# Shaping a nanobody against a bacterial DUF2325 protein

The target is a bacterial DUF2325 domain-containing protein, or possibly one domain of it: MNIALLGGVKSLERKYKDIMKKHSCKVKLFNKYVPDMEKRMRSVDAVVLFSDTSSHKMVNTSQMMCKRKKIKMLRIKNGSISCLEESIAQLVEELRVCESCNLSPCQKKNAGCIK

The starting nanobody is: QVQLQESGGGLVQAGGSLRLSCAASGSRFVIFEMGWYRQAPGKEREFVAAIDIDGSTKYADSVKGRFTISRDNAKNTVYLQMNSLKPEDTAVYYCAVDTGSPRGFDYWGQGTQVTVSS

Predicted complex (target, then binder):
């Protein structure tokens, strides 16, 4: 599962990576907006936005991109390690369940088919 | 998971008004779009109205000018103001939200009955 973390506290990046590894997630870190962000995020399954430590440009651009590309986005107010860990555990579970079957999606995303 | 709680349904005379509310809870996901669908007995569920995170709205032709959708992003709540109600508006009204699923609206409420009498 590929997760992008947007913003956050620079000094906590190793802790962010450790939490994501504990939950078997591959992580891409973006501390600030970059012009090619949408291209660099092409393969991500979900986005975590640290809204209090992100610029307005980062927040607005990432929200519009996630809406357009149909990518789930978690908003976390600050760069808290404890909030990230709680949120990522729930995110991983919801992504497995929310990719629940419709007739075709199993071949696209390896989501479980319920129906 | 996201839980949706609809309220505000009931019985009303033709020409009357109702306001539906739907609160979303239990989700850490950003909710990009919120909307209303309805289903009358023996008919397929049909689109009524939707509102995007940026405030952009869409309406079915049958309700345009009579219904107004709005949302409160701080409360994750969507509202449907229904004016000039007709017997044809009688249906179960369902709240739905889109959290970034390829299939569009990915969470649905249990529905609230709206009955418009002659």
């Amino acid at each position: 599962m590929n997760i992008a973390l947007l913003g956050g506290v620079k000094s906590l990046e190793r802790k962010y990576k450790d939490i994501m590894k504990k939950h078997s997630c591959k992580v891409k870190l973006f501390n600030k907006y970059v012009p090619d962000m949408e291209k660099r995020m092409r393969s991500v399954d979900a986005v975590v936005l640290f809204s209090d430590t992100s610029s307005h440009k980062m927040v607005n651009t990432s929200q519009m991109m996630c809406k357009r590309k149909k990518i789930k986005m978690l908003r976390i107010k600050n760069g808290s390690i404890s909030c990230l860990e709680e949120s990522i555990a729930q995110l991983v579970e919801e992504l497995r369940v929310c990719e629940s079957c419709n007739l075709s999606p199993c071949q696209k995303k390896n989501a479980g088919c319920i129906k | 998971q996201v839980q949706l709680q609809e309220s505000g349904g009931g019985l009303v005379q033709a020409g009357g008004s109702l306001r539906l509310s739907c609160a979303a809870s239990g989700s850490r996901f950003v909710i990009f779009e919120m909307g209303w669908y309805r289903q009358a007995p023996g008919k397929e569920r049909e689109f009524v109205a939707a509102i995007d995170i940026d405030g952009s709205t869409k309406y079915a032709d049958s309700v345009k000018g009579r219904f107004t959708i709005s949302r409160d992003n701080a409360k994750n709540t969507v509202y449907l103001q229904m004016n000039s109600l007709k017997p044809e508006d009688t249906a179960v009204y369902y709240c739905a939200v889109d959290t970034g699923s390829p299939r569009g609206f990915d969470y649905w409420g249990q529905g609230t009955q709206v009955t418009v009498s002659s």

The site centres on a target strand, M73 to I76. Beside it lie a lysine-rich stretch (K67, K70 and K72) and a helix bearing S87, Q90, L91 and E94. Residues are numbered sequentially along each chain, not by an antibody scheme, and every swap is in the nanobody. All structures and changes in binding are computed predictions, not measurements.

## The strand and the loop before it

What happens with R28→N and G100→N together? In CDR1, R28 lies against target L74, S87 and Q90, hydrogen bonding to Q90. In CDR3, G100 only grazes target K70, I71 and K72.

Predicted binding is improved, and this mutant becomes the current lead. The nanobody shifts, with N28 pairing backbone to backbone with target R75 and hydrogen bonding to S87. Its N100 rests on target K70 and I71 and bonds to the backbone of C66 and I71. Binder S27 and Y107 gain hydrogen bonds to target Q90 and E94, respectively. Anchoring to the target's backbone probably helps, though neither swap can be credited alone.

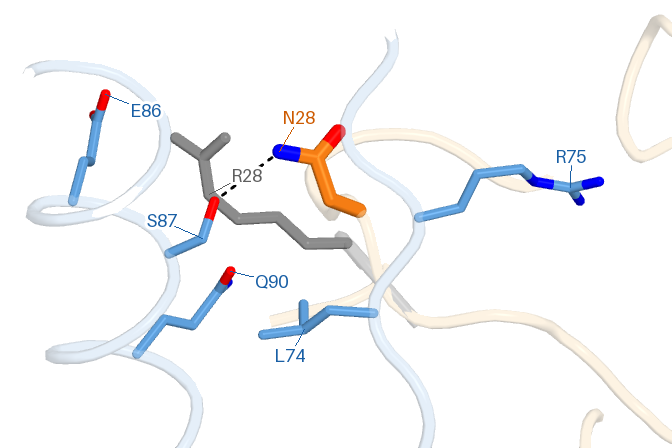
R28→N, with the old side chain in gray, the new one in orange, and target L74, R75, S87 and Q90 in blue. These views use one predicted model apiece and draw its polar contacts as dashes; the text follows the consensus of the predictions, so the two can differ.

What does S101→V do, where the serine brushes target K70, K72 and C106?

The swap is predicted to be damaging. Valine keeps only a light touch on target K72, while binder S27 loses its bond to target Q90 and binder D98 its salt bridge to target K70. A branched, nonpolar side chain may seat the loop less well on this charged surface.

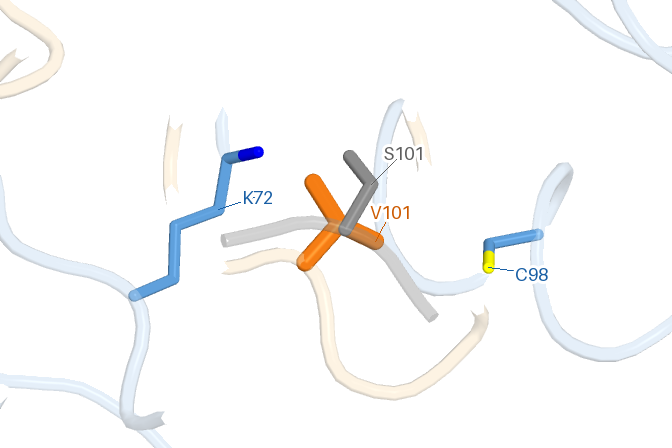
S101→V beside target K72 and C98.

How do D54→E and N100→D fare together? Binder D54 forms a salt bridge with target K67, and binder N100 bonds to the backbone of target C66 and I71.

Predicted binding is sharply reduced, and no reliable bound arrangement emerges. Aspartate lacks the amide that lets asparagine donate hydrogen bonds to backbone carbonyls, a plausible cause, although the longer acid at 54 may contribute.

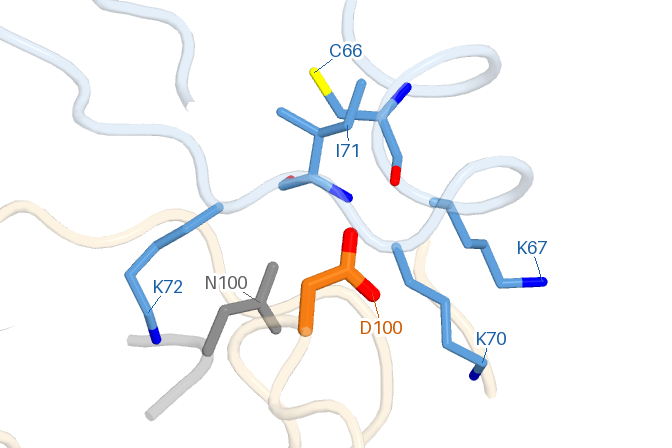
N100→D among target C66, K67, K70, I71 and K72.

What about F32→Y with R103→N? Binder F32 nestles against target Q63, C66, K67 and M73, while binder R103 skims target C101, P105 and K108.

This pair is predicted to be very damaging. Y32 bonds to the backbone of target Q63 and still meets K67, but leaves C66 and M73, and N103 finds no lasting partner. The hydroxyl may draw the ring off a nonpolar patch, though the two swaps cannot be separated.

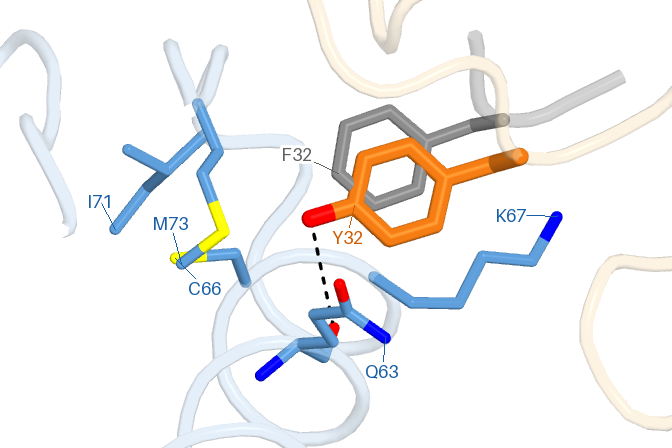
F32→Y near target Q63, C66, K67 and M73.

## The helix around Q90 and E94

What follows from N28→T and F29→Y? Binder N28 bonds to target R75 and S87, and binder F29 sits among target K72, L74, L91 and E94.

Predicted binding is essentially unchanged, so the current lead stays. T28 keeps both bonds and adds contact with target I76. Y29 hydrogen bonds to target E94, while binder S27 loses its bond to target Q90. Either small polar residue seems able to serve at 28.

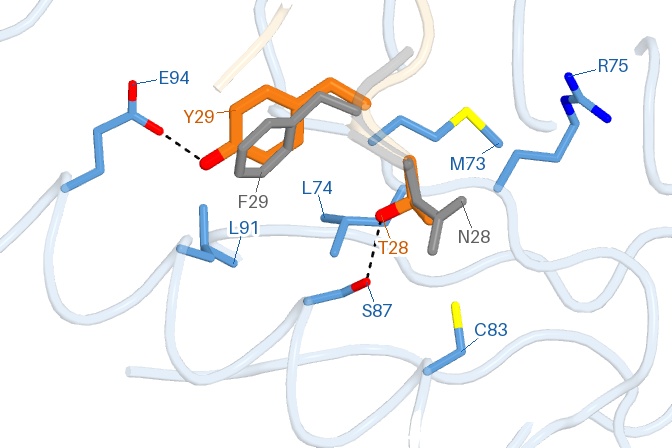
N28→T and F29→Y with target L74, R75, S87, L91 and E94.

And F29→Y alone, in that cleft of target K72, L74, L91 and E94?

It is predicted to be tolerated, with no clear gain, and is not kept. Tyrosine preserves the ring's contacts and bonds to target E94, but the link from binder S27 to target Q90 again disappears. The two effects may cancel.

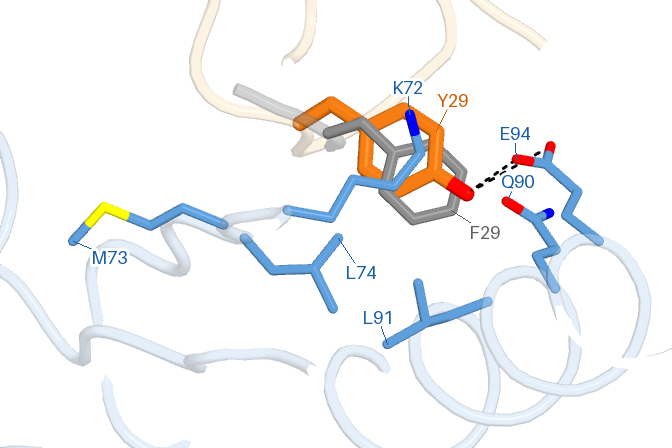
F29→Y among target K72, L74, Q90, L91 and E94.

## The lysines and their surroundings

What comes of D106→E, which lengthens an acid paired with target K72?

Predicted binding stays about the same, and the current lead keeps aspartate. Glutamate retains the salt bridge but lies near the like charge of target E94, so its extra reach appears to offer little.

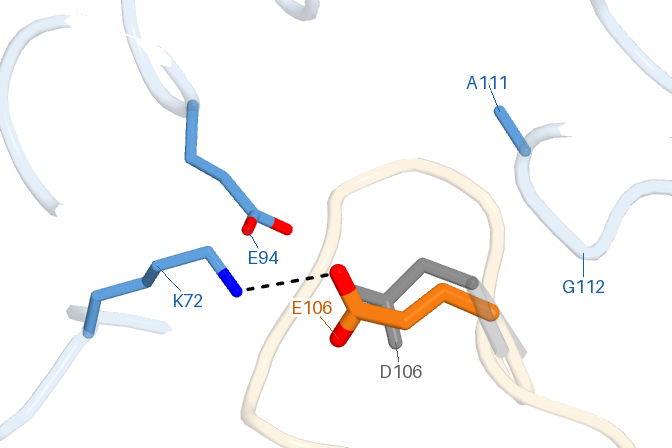
D106→E near target K72 and E94.

How does D52→F fare, given that this CDR2 aspartate leans on target K67 and forms a salt bridge with it?

The swap is predicted to be severely damaging, and the nanobody can no longer be placed with confidence. Losing the lysine's charge partner, adding a bulky ring, or both could explain it.

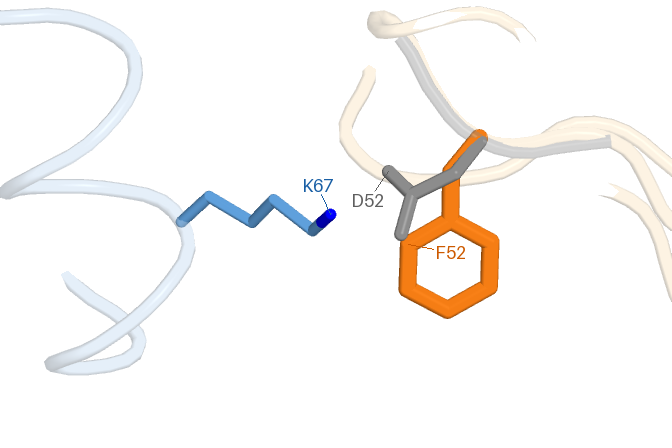
D52→F beside target K67, with the mutant laid onto the earlier design's pose.

What do S27→H and T99→D bring? Binder S27 hydrogen bonds to target Q90, and binder T99 to target K72.

Predicted binding is reduced. H27 only grazes target Q90, and D99 forms a salt bridge with target K72. The nanobody shifts, bringing its P102 onto target L95 but parting its D106 from target K72 and its Y107 from target E94. The new acid may simply displace the lysine's existing partner.

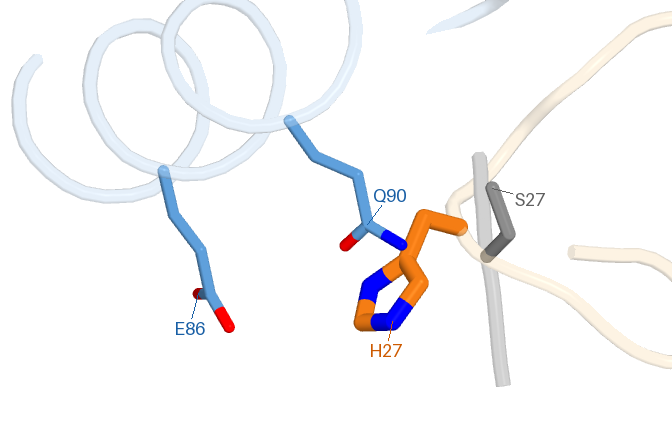
S27→H near target E86 and Q90.

What is the effect of N100→Q with R103→E? Binder N100 holds the backbone of target C66 and I71, while binder R103 lightly meets target C101, P105 and K108.

A large reduction in binding is predicted, with no dependable model of the complex. Glutamine keeps the amide but may carry it too far for the same backbone bonds. The charge reversal at 103 could also be responsible.

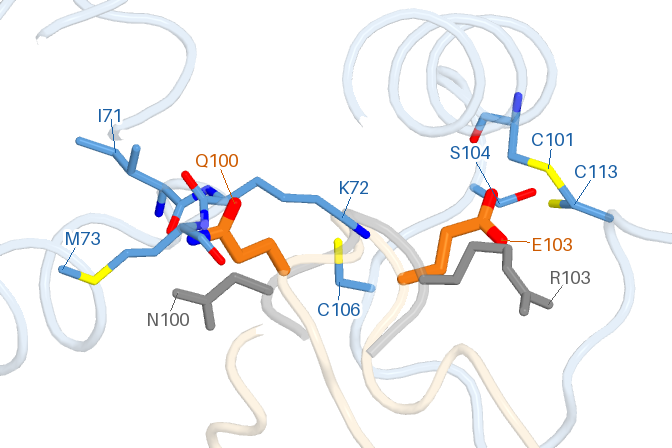
N100→Q and R103→E laid onto the earlier design's pose, with target I71, K72, C101 and C113.

What happens with S56→I, at a CDR2 serine that has no steady contact with the target?

The swap is predicted to be advantageous and joins N28 and N100 in the current lead. Isoleucine just reaches target K67. It might shelter the lysine's hydrocarbon stem, but so light a contact does not really explain the gain.

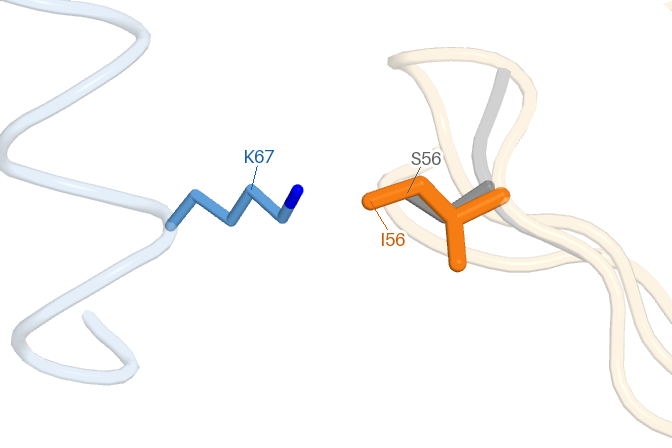
S56→I beside target K67.

How about F32→W with N100→D? Binder F32 now rests on target C66, K67 and M73, and binder N100 still bonds to the backbone of target C66 and I71.

Predicted binding is greatly reduced, and the bound position is uncertain. Tryptophan may be too large, and aspartate again removes a hydrogen bond donor. Neither swap is tested alone.

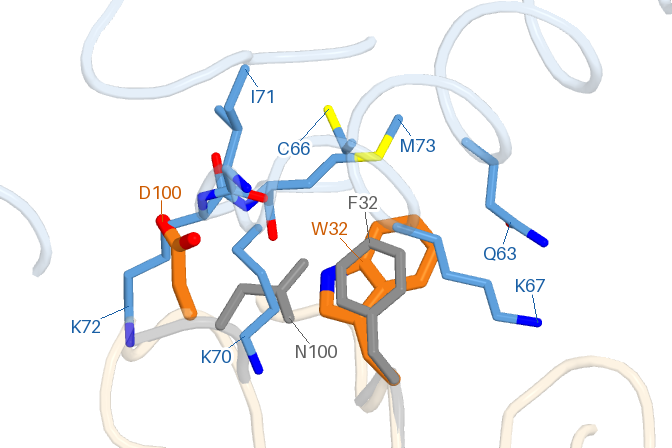
F32→W and N100→D laid onto the earlier design's pose, with target C66, K67, I71 and M73.

Where do D54→Q and R103→D take the design? Binder D54 pairs with target K67, and binder R103 now lies against target C113.

Together they are predicted to be damaging. Q54 merely brushes target M64 and K67, and D103 settles on target P105. Binder F29 loses contact with target Q90, as does binder P102 with target C98. The missing salt bridge is a likely cost, though the change in CDR3 may matter too.

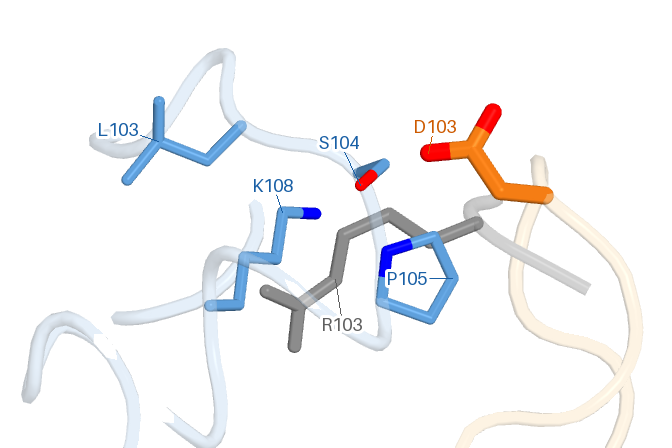
R103→D near target L103, P105 and K108, with the old binder laid onto the new pose.

## The strand, the helix and the target's tail

What does Y107→F do, where the tyrosine hydrogen bonds to target E94?

Predicted binding is about unchanged, and the swap is not carried forward. Phenylalanine hardly meets target E94, and binder F29 slips off target Q90. The hydroxyl's bond seems to be worth little, perhaps because water can replace it.

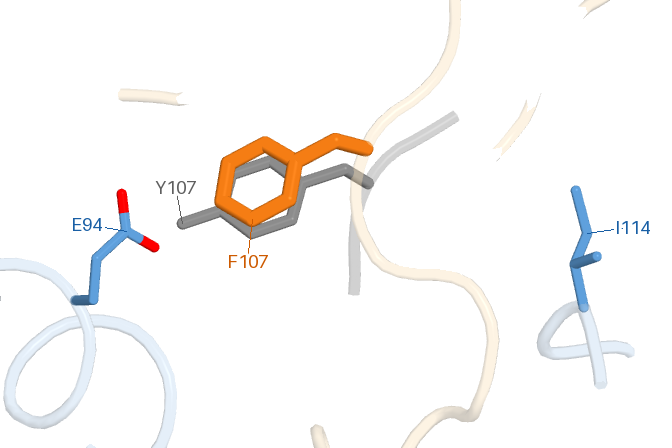
Y107→F near target E94 and I114.

What about V30→M, where valine lies against target M73 and pairs with its backbone?

Here predicted binding is reduced. Methionine keeps both interactions and also reaches target R75, but binder P102 loses target C98. Valine's preference for strand geometry may count for more than the extra contact from a flexible side chain.

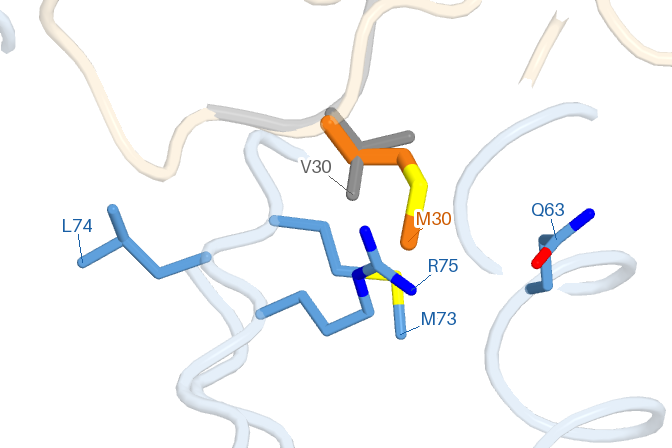
V30→M along target M73, L74 and R75.

How do S27→R and F29→I fare? Binder S27 now only skims target Q90, whereas binder F29 is surrounded by target K72, L74, Q90, L91 and E94.

The mutant is predicted to be strongly damaged, with no trustworthy placement on the target. Isoleucine probably cannot fill the cleft as a flat ring does, though a long, positive arginine at 27 could also interfere.

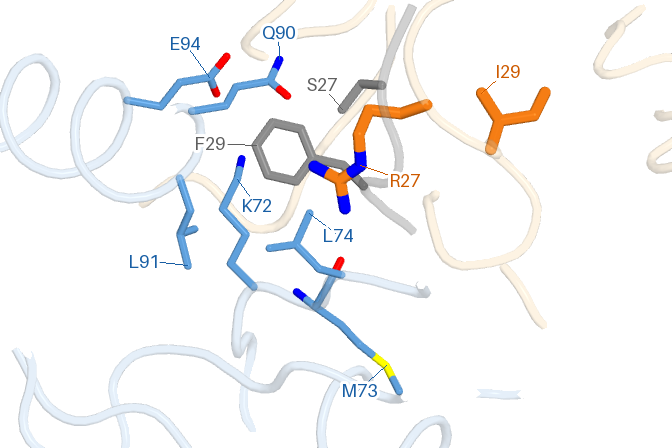
S27→R and F29→I laid onto the earlier design's pose, with target K72, L74, Q90, L91 and E94.

What results from F29→Y with D106→Y? Binder F29 occupies the same cleft, and binder D106 forms a salt bridge with target K72 while sitting near the like charge of target E94.

This combination is predicted to be advantageous and becomes the current lead. Y29 lies against target K72, L74 and E94 and bonds to E94, while Y106 lightly meets target K109, G112 and I114. Binder F105 gains contact with target C98 and C113, although the salt bridges from binder positions 98 and 106 are gone. F29→Y alone is neutral in an earlier lead, which hints that position 106 or the pairing matters. Relief of charge repulsion and the new packing of F105 are both plausible reasons.

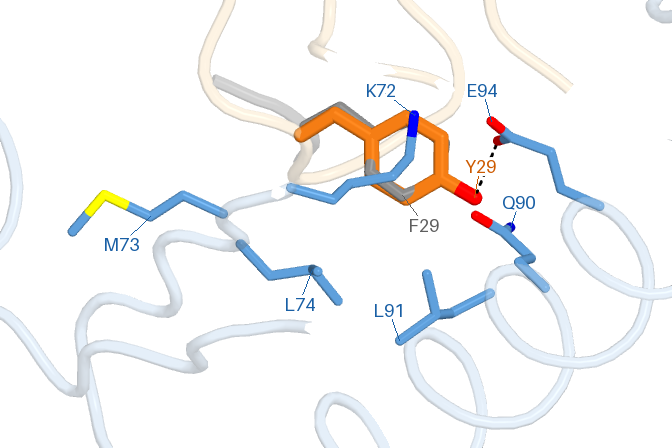
F29→Y with target K72, L74, L91 and E94.

## The whole interface

Which design comes out best? It carries R28→N, F29→Y, S56→I, G100→N and D106→Y. Its predicted binding is greatly improved over the start, and its interface is modelled with confidence.

Its sequence is: QVQLQESGGGLVQAGGSLRLSCAASGSNYVIFEMGWYRQAPGKEREFVAAIDIDGITKYADSVKGRFTISRDNAKNTVYLQMNSLKPEDTAVYYCAVDTNSPRGFYYWGQGTQVTVSS

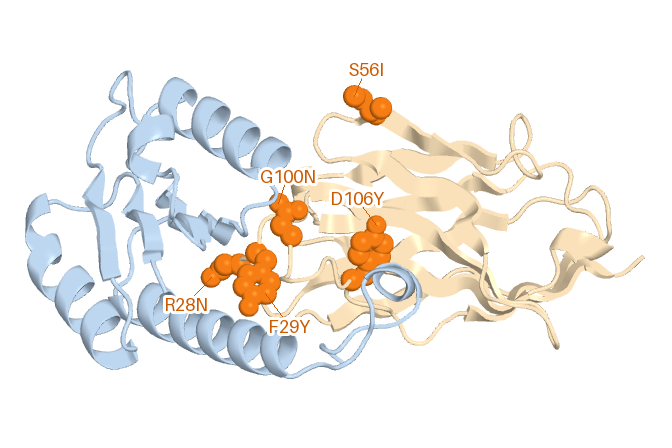
The final complex, with the target in pale blue, the binder in pale orange and the side chains that differ from the start as orange spheres.

What does this target want from a binder? The predictions favor a CDR1 that pairs with the backbone of the target strand at M73 and R75. That goes with a small polar residue at binder position 28 (asparagine or threonine), phenylalanine or tyrosine at 29, compact valine at 30 and phenylalanine at 32.

In CDR2, they favor aspartates at 52 and 54 facing target K67, with isoleucine at 56. In CDR3, they favor asparagine at 100 to bond to the target's backbone, flanked by small, uncharged polar residues at 99 and 101. Binder position 106 need not be acidic: tyrosine serves there alongside Y29, with F105 lying on target C98 and C113. Position 107 accepts tyrosine or phenylalanine.

The single swaps argue against phenylalanine at 52, methionine at 30 and valine at 101. The paired swaps also warn, less certainly, against replacing binder N100, D54 or R103, enlarging F32, removing the ring at 29 or adding an acid at 99.